A minibinder for a CheW-like protein

The target was the CheW-like domain-containing protein of Ferroacidibacillus organovorans: MKCVTFRLGTEVYGLPVDAVRSIERLAKIRAVPCSPPHVLGIMNLRGVVTSVSDLHTVFSMEKCEQTEESRLLILADTAFLIDEALDVLDVNVEDIRAQEGQPEVISGVLQHSKDLIAILSPEQLVEQL

The starting binder had 63 residues: PFFYYFKNILVFRILEKIMEEKNKEGIEIWKSYLQNPDEEEDEIIREVLKPAKEMLEEYLKNQ

The site joined a target loop, running from R30 through V32, P33 and C34 to S35, with a strand surface carrying I42, M43, N44, V49 and S51. The binder's helix 2 reached across both parts, helix 3 lay against the loop, and helix 4 covered the strands. All structures and binding effects here were computed, and experiments would be needed to confirm them.

Round 1 tried Y33E+P37Q+D38Q, which was expected to hurt binding. On helix 3, Y33 had rested against target R30, A31 and P33, hydrogen-bonding to R30 and the A31 backbone. Glutamate formed a salt bridge with R30 and still met P33, but lost A31. In the following binder loop, Q37 gained a hydrogen bond to R30, while Q38 gave up a salt bridge to target K28. Losing the aromatic ring was a plausible cause, though it was not tested alone.

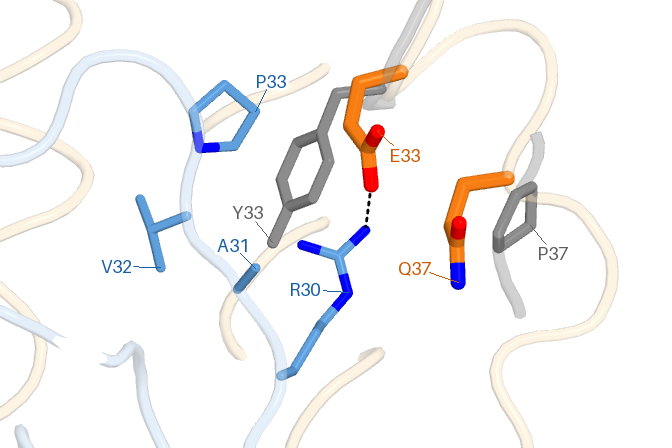
Y33E and P37Q beside target R30 to P33, with old side chains in gray, new ones in orange and target residues in blue. Here and below, any dashes link polar atoms that lie close in one sampled model; the discussion ignores those that don't recur across predictions.

In round 2, L10E+I29W+I44V was expected to hurt badly. Binder L10 had touched target S51, I29 had met P33, and I44 had lain against N44 and G47. The variant could not be placed reliably on the target. A charge near a mostly nonpolar surface, or a bulky ring beside P33, may have spoiled the fit.

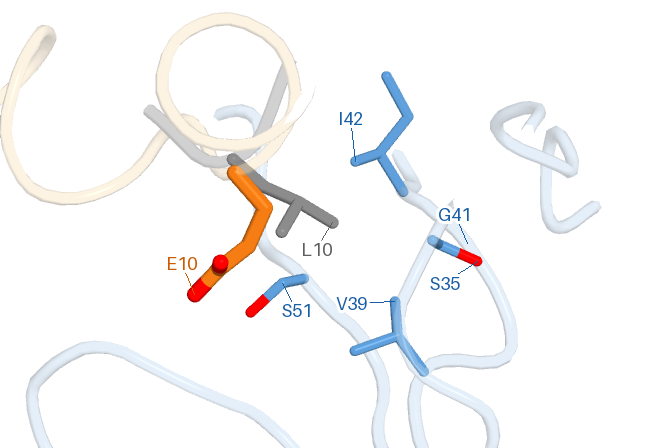
L10E among target S35, V39, G41, I42 and S51.

Round 3 made N23D, with no real change expected. Neither amide nor acid made lasting contact with the target from this binder loop position, and the starting design was kept.

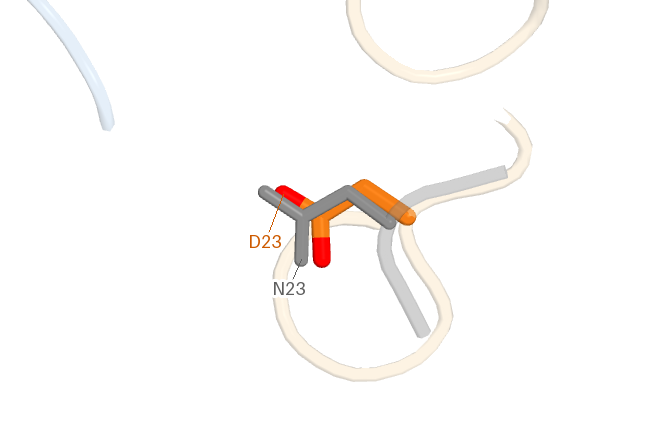
N23D, with no target residue close enough to draw.

V11A, in round 4, was expected to hurt. From helix 2, valine had spanned target V32 and I42, whereas alanine only grazed V32. This hydrophobic patch between loop and strand probably needed more bulk than a lone methyl group supplied.

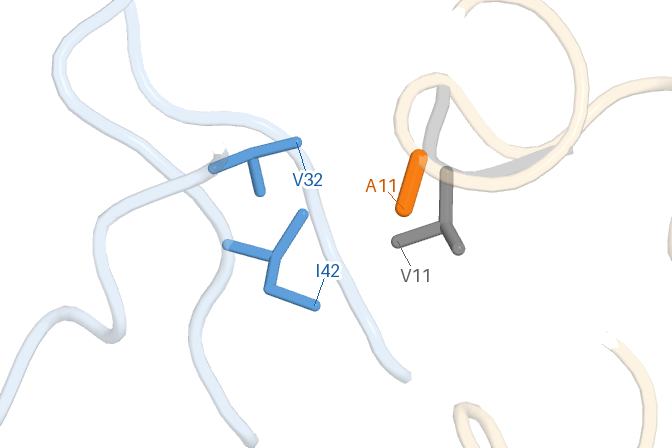
V11A next to target V32 and I42.

Round 5 combined Y33K+E40A+E41F and was expected to hurt severely. The mutations removed the tyrosine lying on the target loop, E40 at the fringe of target K28, and E41, a salt-bridge partner of target R30. No dependable bound structure emerged. Adding a lysine while removing two acids plausibly made the binder a poor match for this positively charged edge.

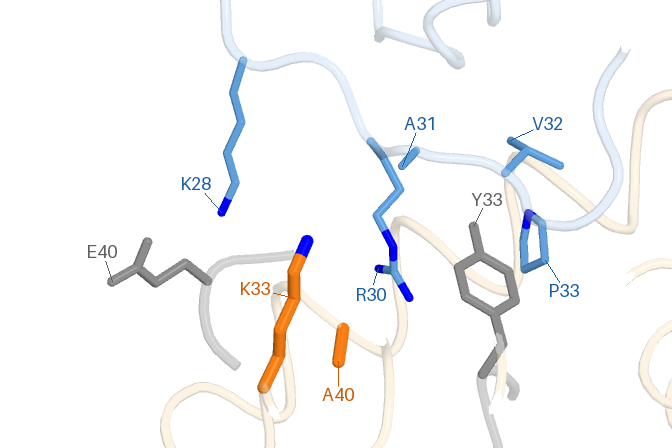
Y33K and E40A laid onto the earlier design's pose, near target K28 and R30 to P33.

Round 6 introduced I9V+L10I+I14V, which was expected to help. In the loop before helix 2, I9 had made no stable contact, but V9 reached target V49. I10 kept leucine's contact with target S51, and V14 kept isoleucine's with C34 and S35. The added nonpolar contact or a closer fit of the helix could have been responsible, and no mutation could be credited alone. This became the best design so far, with all three carried forward.

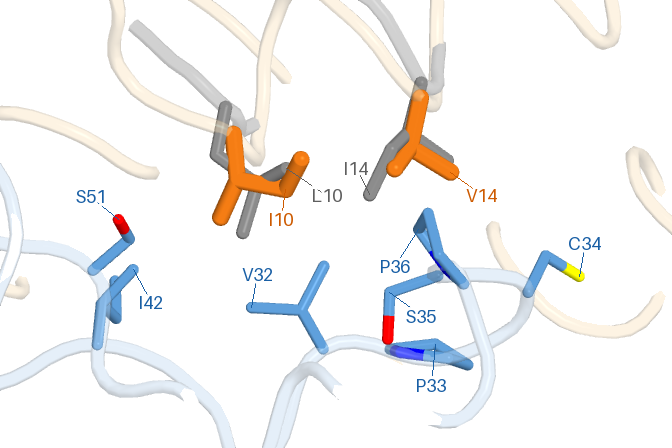
I14V and L10I against target V32 to P36, I42 and S51.

For Y5L+N8G+I44L, in round 7, the expected effect was neutral. Binder positions 5 and 8 stayed out of the interface. On helix 4, L44 kept target N44 and G47 and extended to target V48 and V49, but the wider footprint brought no predicted gain, and the set was dropped.

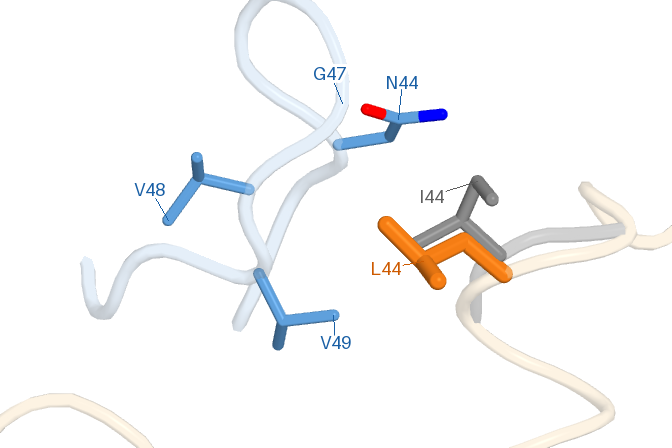
I44L beside target N44, G47, V48 and V49.

Round 8 applied V11A to the best design so far, and it was again expected to hurt. Alanine held on to target V32 but lost I42. Binder V14 picked up V32 and Y33 gained a hydrogen bond to target R30, yet these apparently did not make up for the smaller side chain.

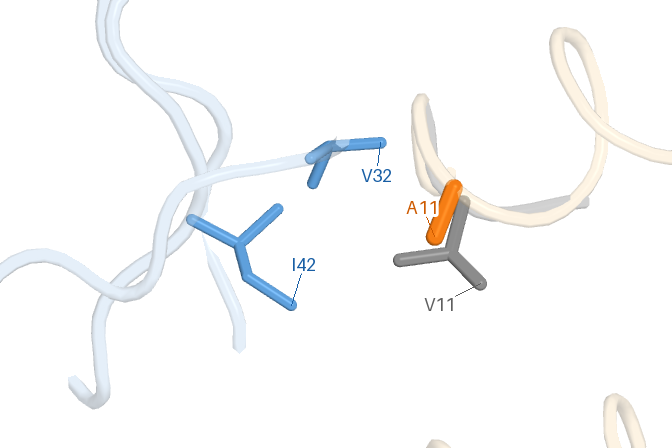
V11A facing target V32 and I42.

Y33Q+I44L+I45E followed in round 9 and was expected to hurt. Q33 retained only target P33, losing the hydrogen bonds to R30 and A31. Binder I45 had nestled among target R30, I42, M43 and V49, but glutamate found no steady partner. The binder shifted, with L44 moving onto R30, I42 and V49, while I10 left target S51 and V11 left I42. The cost of burying a charge may have driven that movement, although the tyrosine was lost at the same time.

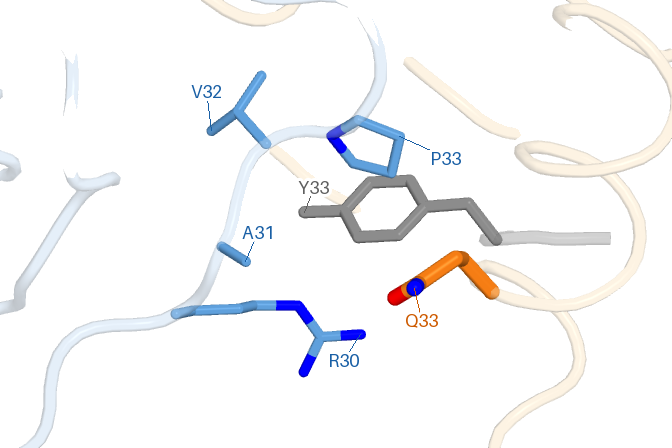
Y33Q alongside target R30, A31, V32 and P33.

In round 10, the single mutation D38E was expected to help. Aspartate in this binder loop had by then only brushed target R30, and the longer glutamate made no lasting contact, so the benefit appeared indirect. R30 exchanged its salt bridge with binder E41 for one with E40, and lay against binder L49 instead of Y33. Binder I45 also gained target N44. The same salt-bridge exchange and N44 contact had appeared in round 1, so they were no guarantee of improvement. E38 was carried forward in the new best design so far.

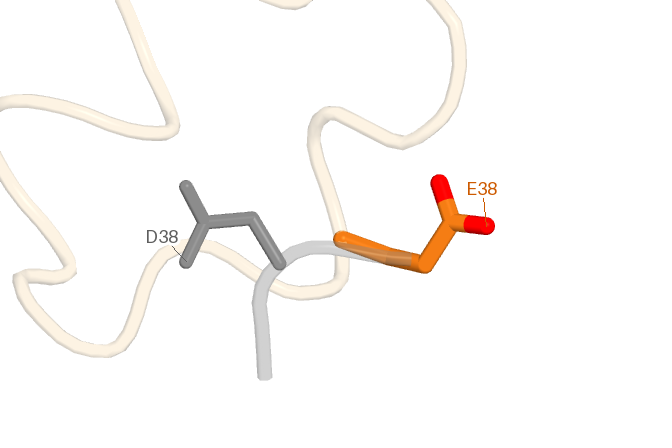
D38E with the old binder laid onto the new pose and no target residue near enough to draw.

Round 11 tested I10L+V11A+I44L, a combination expected to hurt. L10 added target V32, V39 and I42, and L44 again reached target V48 and V49, but A11 lost I42 and binder V14 lost S35. Given rounds 4 and 8, alanine was the likeliest cause, and broader packing by the two leucines did not rescue the design.

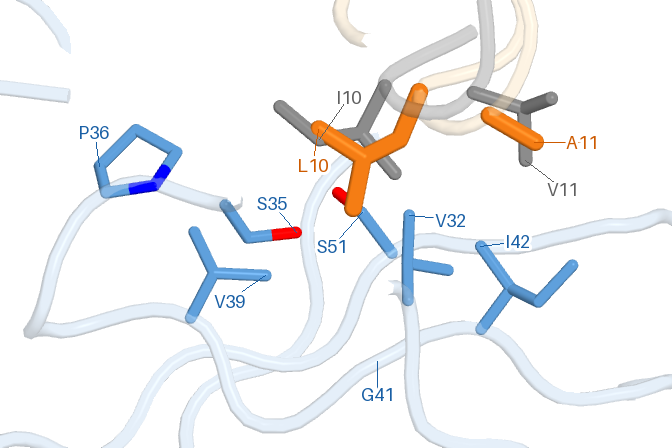
I10L and V11A with target residues including V32, V39, I42 and S51.

With I10L+M19L+K50I in round 12, binding was expected to stay about level. Binder positions 19 and 50 did not engage the target before or after. L10 spread from target S51 onto V32, V39, G41 and I42, while binder V11 lost I42 and V14 lost S35. Helix 2 seemed merely to redistribute its contacts, and the mutations were not kept.

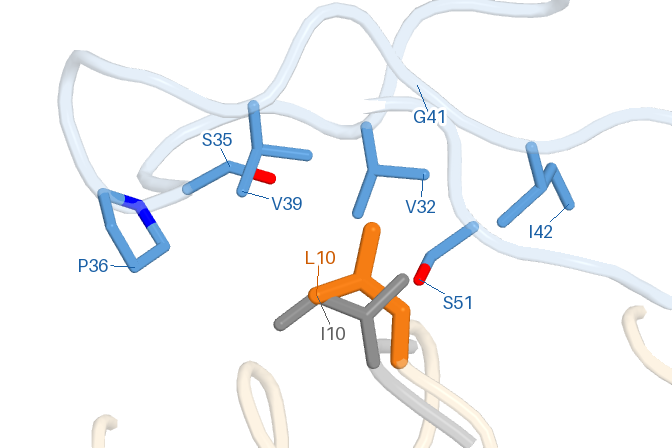
I10L near target V32, V39, G41, I42 and S51.

Round 13 made I45V, which was expected neither to help nor to hurt. Isoleucine had sat against target I42, M43, N44 and V49, whereas valine only skimmed R30, I42, N44 and V49. The looser packing carried no evident penalty, suggesting that a smaller side chain was tolerable if it stayed nonpolar. I45 was retained.

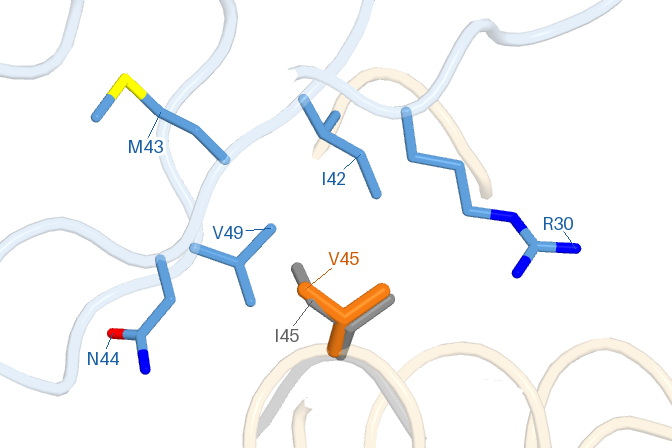
I45V among target R30, I42, M43, N44 and V49.

D42E, in round 14, was expected to hurt. Both acids touched and hydrogen-bonded to target N44 from the loop before helix 4, so the direct contacts did not explain the result. Elsewhere, target R30 left binder E40 and L49 for Y33 and E38, and binder I45 lost N44. The extra methylene may have displaced the loop, undoing much of the arrangement seen in round 10.

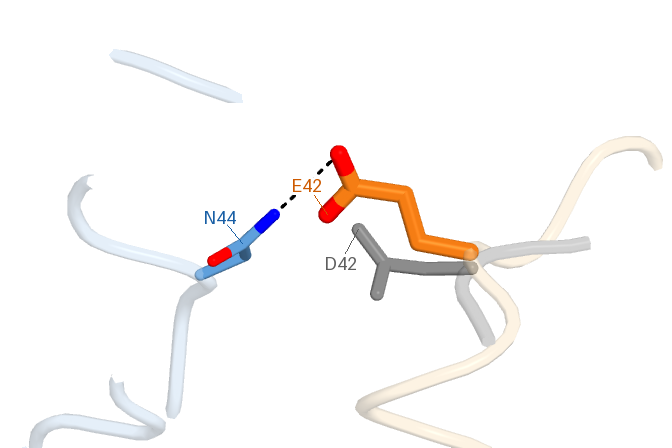
D42E next to target N44.

Round 15 tried I10L alone, and little difference was expected. Leucine again added target V32, V39 and I42, while binder V11 lost I42 and V14 lost S35. Either isomer therefore seemed to suit position 10, which pointed further to V11A as the problem in round 11. Valine's bulk probably mattered more there than its particular contact with I42. I10 stayed.

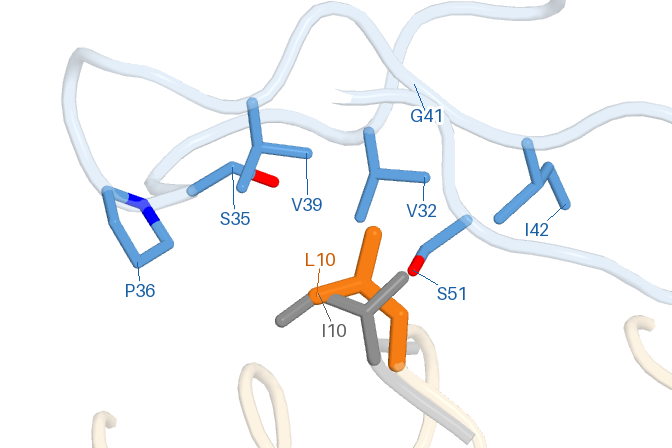
I10L beside target V32, S35, V39, I42 and S51.

In round 16, I45R was expected to hurt. Arginine kept none of isoleucine's contacts with target I42, M43, N44 and V49, and neighbouring binder I44 came away from target G47. A new salt bridge from binder E39 to target R30 and a hydrogen bond from E43 to N44 did not compensate. Together with the glutamate and valine variants, this suggested that the strand surface accepted a smaller hydrophobic group but disfavored a charge of either sign.

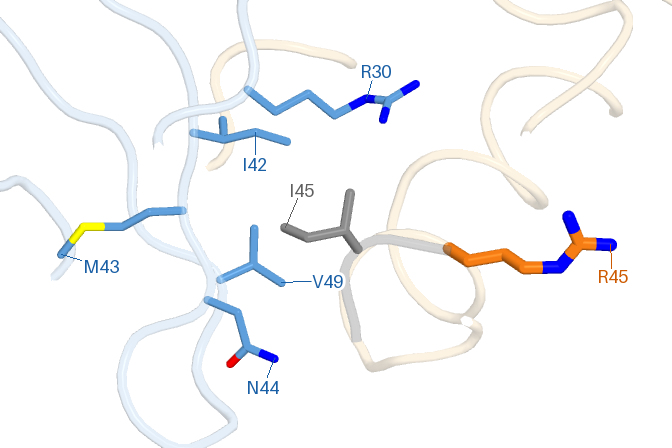
I45R with target R30, I42, M43, N44 and V49.

The best design overall came from round 10 and carried I9V+L10I+I14V+D38E. Together these mutations were expected to help greatly relative to the start, and the interface was predicted with confidence. Its sequence was: PFFYYFKNVIVFRVLEKIMEEKNKEGIEIWKSYLQNPEEEEDEIIREVLKPAKEMLEEYLKNQ

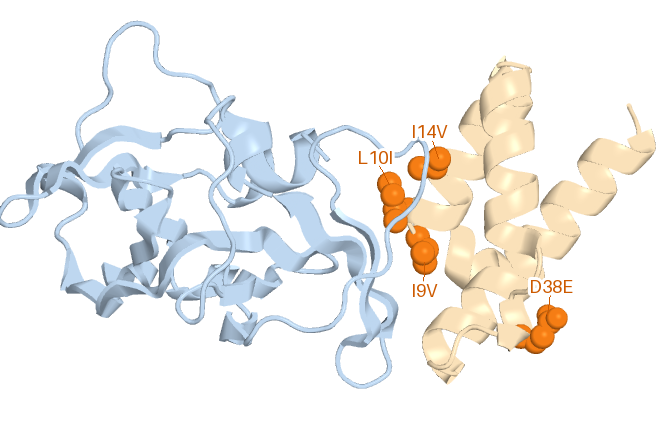
The whole final complex, with the target in pale blue, the binder in pale orange and side chains that differ from the start as orange spheres.

The predictions favored a binder that covered this target's nonpolar surface with medium-sized aliphatic side chains. On helix 2, that meant isoleucine or leucine at position 10 by target S51, valine at 11 over V32 and I42, and valine at 14 against V32, C34 and S35. On helix 4, it meant isoleucine or leucine at 44 by target N44 and G47, and isoleucine or valine at 45 facing I42 and V49. Binder V48 and L49 extended that face to target V49 and R30, respectively.

Along the target loop, the favored design set binder I29, W30 and Y33 around P33, with the two aromatics hydrogen-bonding to the target backbone at P33 and A31. W30 was never varied, and every Y33 replacement came with other mutations in a set expected to hurt, so their individual importance remained an inference. In the binder's acidic loop, the predictions preferred glutamate at 38 and the shorter aspartate at 42 beside target N44, with E40 pairing with target R30. They argued against alanine at 11 and a charge at 45 and, less directly, against a charge at 10, replacing Y33 or stripping the acids near R30.